# Fitting a helical minibinder to the loops of a DUF192 protein

A tryptophan, with its broad indole ring, is the landmark of a loop-built surface on the DUF192 domain-containing protein from Myxococcia. The same loops carry leucines, prolines, an arginine and glutamates, so a binder meets both greasy and charged chemistry there.

The target sequence: MSGARAVALLAAALACASPKAPEPARPAARVIVETAAGASHAVRVEVARDEASRTRGLMERSSLAADAGMLFVFDESDVHTFWMRNTLIPLDMIFVDDAGRVVGVVERAEPLTLSPRDVGVPSRYVLEVNGGWAAAHGVKAGDRVRFENVLY

The starting design, a 65-residue minibinder with two helices: SSLDFLTPAAQKQIKDYEKEQKALLKEFQKAEGKGSAAEIKKAWDKMDAVQERNEELLAIFAANQ

Each variant below was made from the best design so far and compared with it. All structures and binding outcomes described here were predicted by computer, and none was measured in an experiment.

## 1. K22I

K22, on the binder's first helix, lay against the target's E110 and formed a salt bridge with it. Replacing it with isoleucine was predicted to impair binding, and the starting design stayed. The variant could not be placed reliably on the target, but a short, branched hydrocarbon is probably a poor neighbor for a carboxylate.

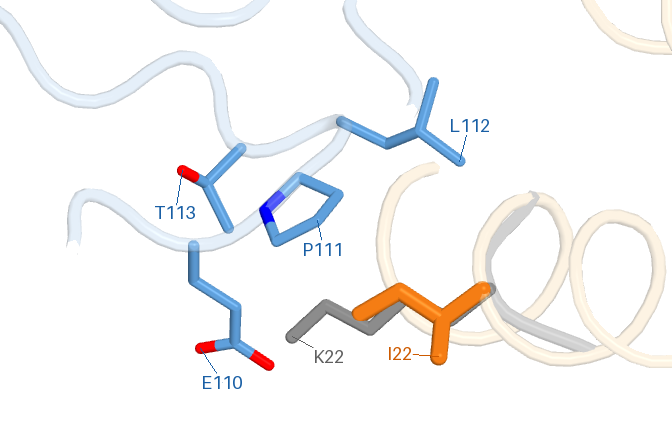
K22I beside target E110, P111, L112 and T113, with the old side chain gray, the new one orange and the target's residues blue. These views use one predicted model apiece and draw its polar contacts as dashes; some don't hold up in repeat predictions, and the text doesn't count them.

## 2. Q51D

On the second helix, aspartate replaced Q51, which had made a hydrogen bond to the target's N86. The variant was superior by the score and became the best design so far. D51 formed a salt bridge with target R85 instead, suggesting that pairing with the arginine's charge was worth more than the neutral hydrogen bond.

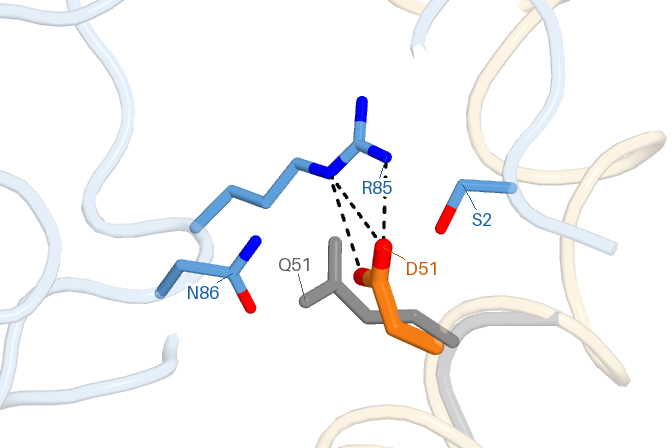
Q51D with the target's R85 and N86.

## 3. E18M

E18, on the first helix, rested on target T113 and hydrogen-bonded to the backbone of target L114. Methionine here was expected to hurt badly and was dropped. No dependable complex emerged. Methionine has comparable reach but lacks the carboxylate oxygens, so the likely cost was the backbone hydrogen bond.

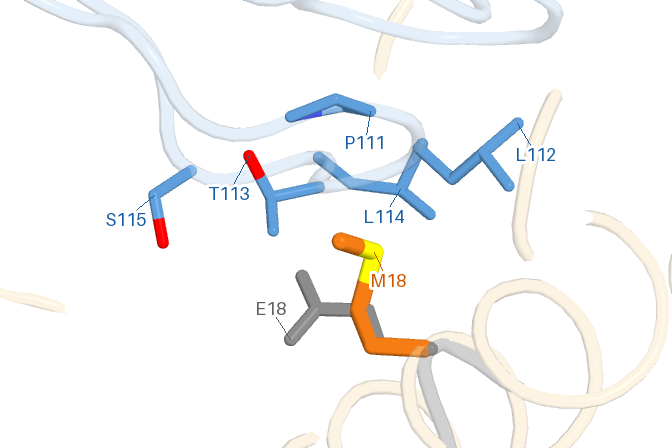
E18M alongside the target's stretch from P111 to S115.

## 4. L58K

Lysine took the place of L58, a second-helix residue nestled against the target's W83, R85 and L114. This variant was far inferior by the score, so leucine stayed. Its bound arrangement was uncertain, though a positive charge would plausibly sit poorly between hydrophobic side chains and an arginine.

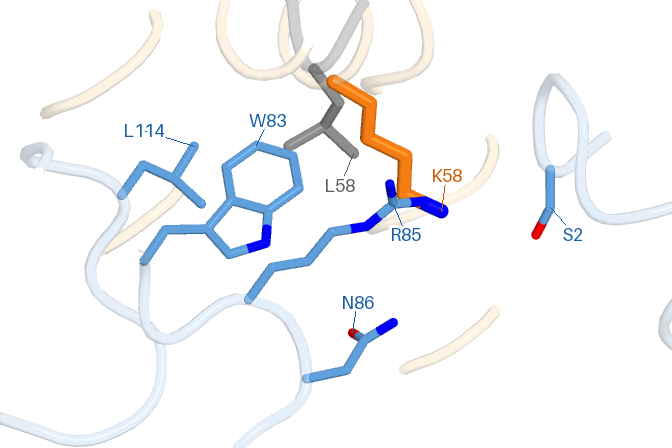
L58K among target W83, R85, N86 and L114.

## 5. Q21F

Q21, which leaned on the target's L112 from the first helix, became phenylalanine. The mutation was predicted to impair binding severely and was discarded. There was no trustworthy structure of the complex to inspect. An aromatic ring can pair well with leucine, but this one may have been too bulky for the space.

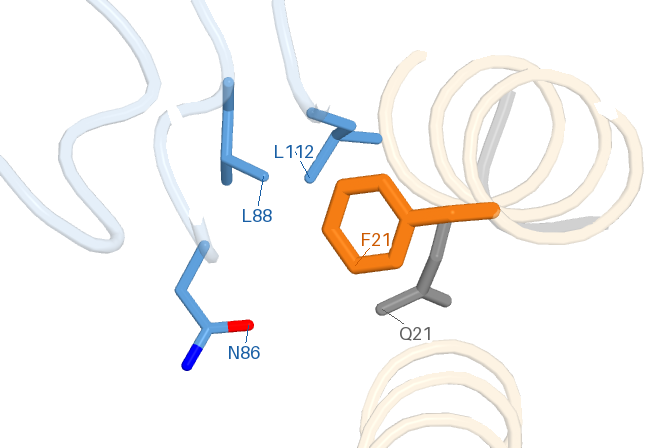
Q21F near the target's N86, L88 and L112.

## 6. E32Y

Near the end of the first helix, E32 made a hydrogen bond to the target's S62. A tyrosine in its place was expected to hurt greatly, and glutamate was retained. The prediction settled on no clear binding mode. Tyrosine can also hydrogen-bond, but its rigid ring may have held the hydroxyl out of position for the serine.

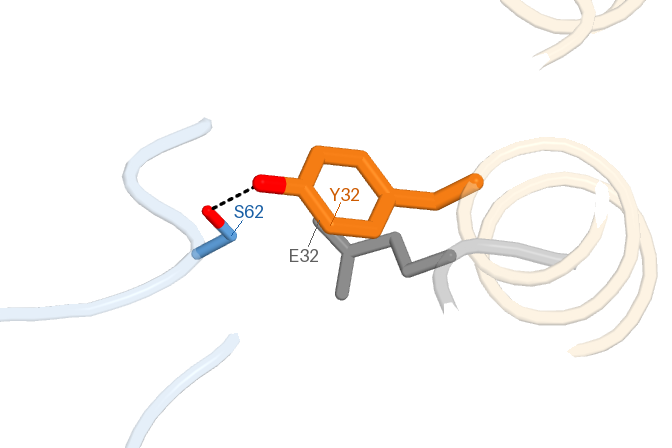
E32Y and the target's S62.

## 7. E55K/F61V

Two second-helix residues changed together: E55, which had no lasting contact with the target, and F61, which touched target W83, L114 and P116. By the score the pair was far inferior, and neither mutation was kept. No reliable contacts could be read. Valine may have been too small for the patch, or the charge reversal at position 55 may have been costly.

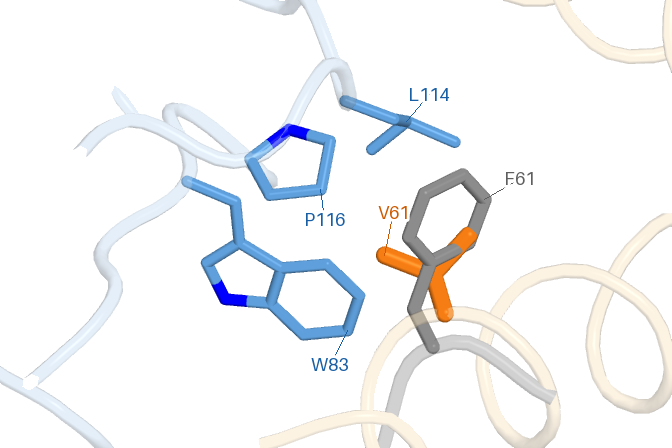
The F61V mutation with target W83, L114 and P116.

## 8. S2D

The binder's S2, in its N-terminal loop, only grazed the target's S115 and P116. Changing it to aspartate left predicted binding about the same, and the mutation was not carried forward. D2 settled more closely against those residues, but the added contact apparently offered little, perhaps because neither supplies a complementary charge.

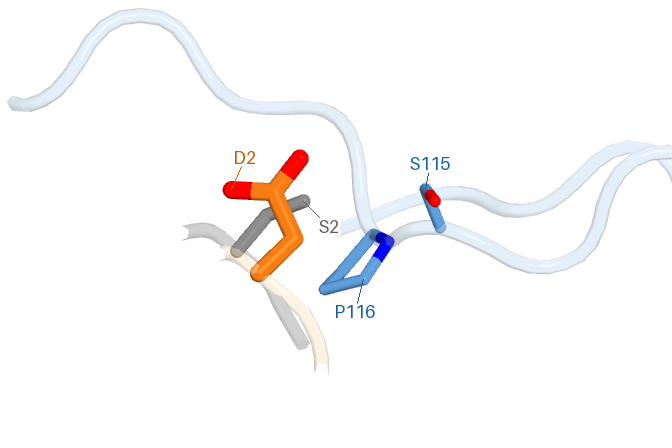
The binder's S2D next to target S115 and P116.

## 9. F61I

This time F61 alone was changed, to isoleucine, at the spot where its ring met target W83, L114 and P116. The mutation was predicted to improve binding greatly, and it joined Q51D in the best design so far.

I61 kept contact with target W83 and L114 but no longer reached P116, which the binder's L3 now touched. A compact, branched side chain may have let this end of the binder seat better. Valine, tried only alongside E55K, is a carbon smaller and may have taken the trimming too far.

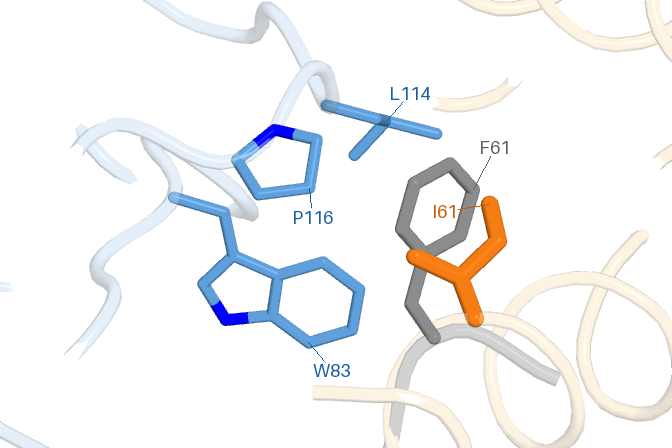
F61I facing the target's W83, L114 and P116.

## 10. L3K

L3, in the binder's N-terminal loop, now lay against target S115 and P116. The variant with lysine there was inferior by the score and was set aside. K3 made no persistent contact with the target, although the binder's Q65 picked up one with target W83. Leucine's nonpolar surface probably suited the proline ring better than a charged chain that favors water.

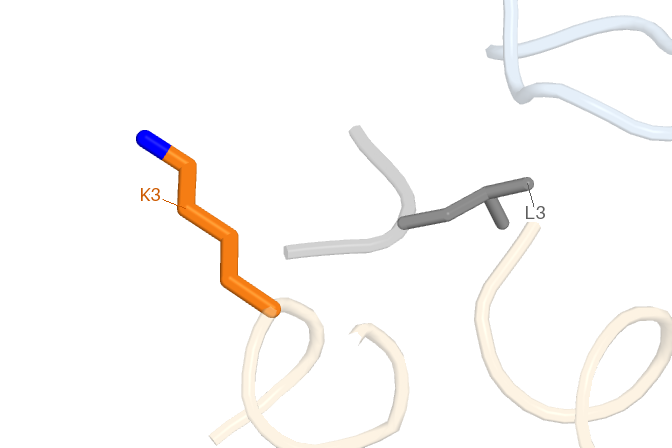
L3K on the binder, with no target residue close enough to be drawn.

## 11. K22H

Histidine replaced K22, the first-helix partner in the salt bridge with target E110. The result was roughly level by the score, so lysine remained. H22 hydrogen-bonded to the backbone of target P111 and touched target L112. Taken with K22I, this suggests that the salt bridge was dispensable when another polar contact stood in for it.

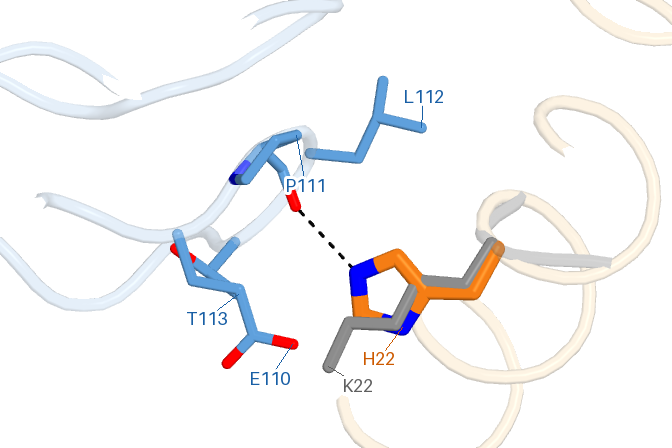
K22H with target E110, P111, L112 and T113.

## 12. S1R/Q21I

This variant altered S1, which brushed target P116 and D118 from the binder's N-terminus, and Q21, which rested on target L112. Together the mutations were expected to hurt a great deal, and both were dropped. R1 found no stable partner, while I21 still touched target L112. The contacts did not explain so large a loss, though isoleucine's branch near the backbone may have fitted poorly.

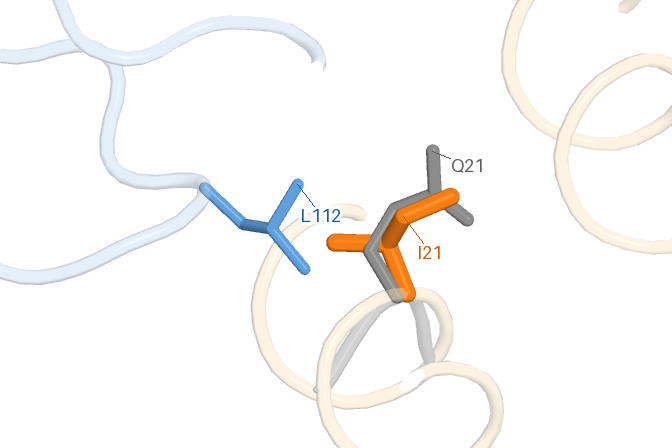
The Q21I mutation beside target L112.

## 13. L25Y/I61L

L25 on the first helix sat against target L88 and L112, and I61 on the second against target W83 and L114. Changing them to tyrosine and leucine, respectively, was predicted to impair binding, so neither was adopted. Both new residues kept the same partners, but the binder's E32 lost its hydrogen bond to target S62. The larger tyrosine may have nudged the first helix, although the mutations' effects could not be separated.

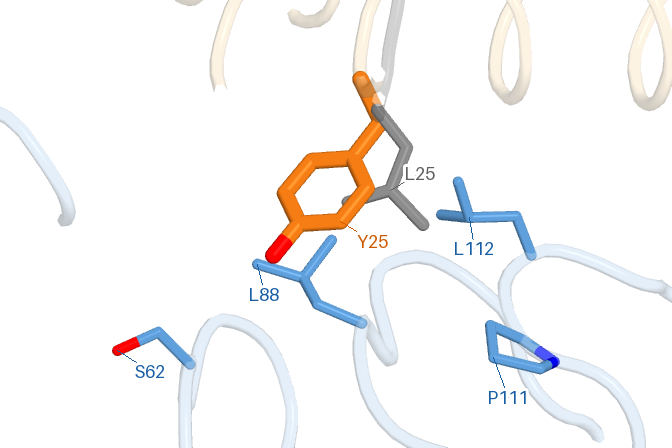
The L25Y mutation among target S62, L88, P111 and L112.

## 14. Q21M

Methionine was substituted for Q21 at its first-helix contact with target L112. It was expected neither to help nor to hurt appreciably, and glutamine stayed. M21 touched the same leucine. Methionine and glutamine are both slender and flexible, unlike phenylalanine and isoleucine, so shape seemed to matter more here than polarity.

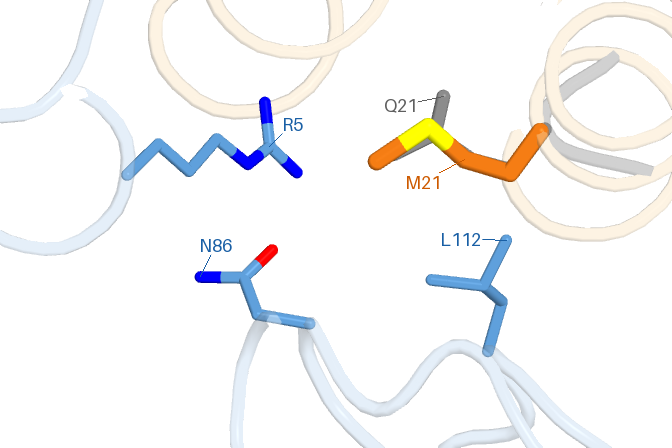
Q21M near the target's R5, N86 and L112.

## 15. D51E/I61F

On the second helix, D51, paired with target R85, was lengthened to glutamate, while I61, against target W83 and L114, returned to phenylalanine. The combination came out far inferior by the score and was not kept.

E51 preserved the salt bridge and also touched target N86, and F61 kept isoleucine's partners. Elsewhere, the binder's L3 lost target S115 and P116, and its L58 lost target W83. Given the result for F61I alone, the returning ring probably accounted for much of the loss, leaving glutamate's share unknown.

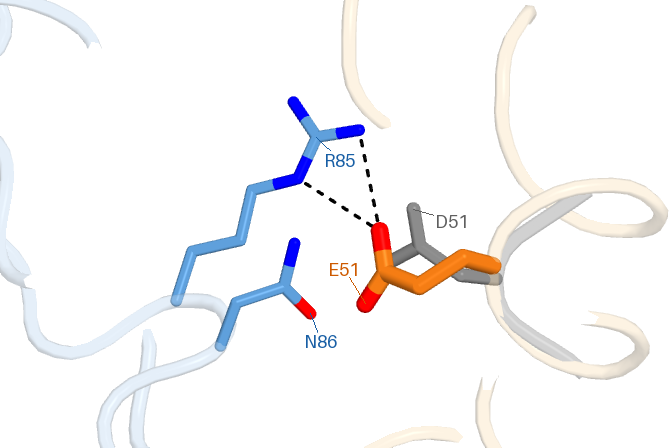
The D51E mutation with target R85 and N86.

## 16. F28L/W44R

Two aromatic residues were replaced at once: F28 on the first helix, which contacted target S62 and L88, and W44 on the second, which contacted target E60 and L88. The pair was predicted to improve binding, and both entered the best design so far.

L28 only skimmed the old partners of F28, while R44 hydrogen-bonded to the target's E60 backbone and to its S62. The binder's D48 also came near target E60, a potentially repulsive pairing. Hydrogen bonds may have suited this polar edge better than aromatic bulk, but neither mutation was tested alone.

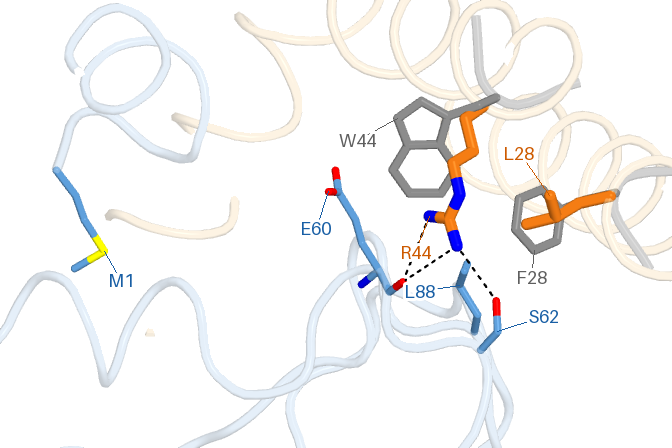
F28L/W44R with the target's E60, S62 and L88.

## 17. A62W

A62, late in the second helix, touched the target's W83. Enlarging it to tryptophan made no real difference to predicted binding, so alanine was kept. W62 lay against the same residue and gained no other partner, suggesting that there was room for a large ring but little use for it.

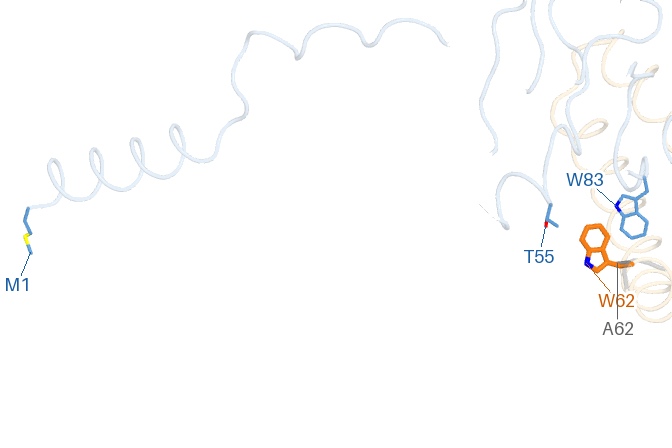
A62W near target M1, T55 and W83.

## What the target favors

The best design overall carried F28L/W44R/Q51D/F61I. It was far superior to the start by the score, and its interface was predicted with confidence.

Its sequence: SSLDFLTPAAQKQIKDYEKEQKALLKELQKAEGKGSAAEIKKARDKMDAVDERNEELLAIIAANQ

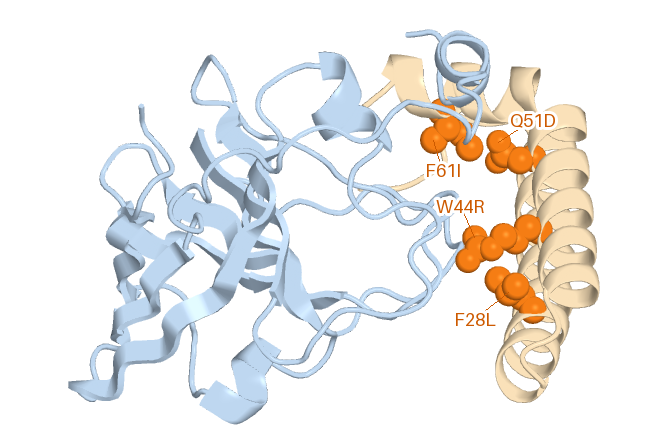
The final complex, with the target pale blue, the binder pale orange and the side chains of F28L/W44R/Q51D/F61I as orange spheres.

The predictions favor medium-sized hydrophobic side chains around the target's W83 and L114, especially leucine at binder position 58 and isoleucine at 61. The binder's I14 and Y17 also cover target L114, and its L3 rests on target S115 and P116. Target L112 is met by the binder's L25, M47 and position 21, where a flexible glutamine or methionine fits.

Around these patches, the predictions favor matched polar partners: glutamate at binder position 18 for the target's L114 backbone, glutamate at 32 for its S62, aspartate at 51 for its R85, and lysine or histidine at 22 near its E110 and P111. Beside target E60 and S62, they prefer arginine at 44 together with leucine at 28.

They disfavor lysine at the hydrophobic positions 3 and 58, nonpolar replacements at 18 and 22, and aromatic rings at 21, 32 and 61. Closer contact at position 2 or more bulk at 62 is expected to add little. On these loops, a side chain's shape and chemistry appear to count for more than its size.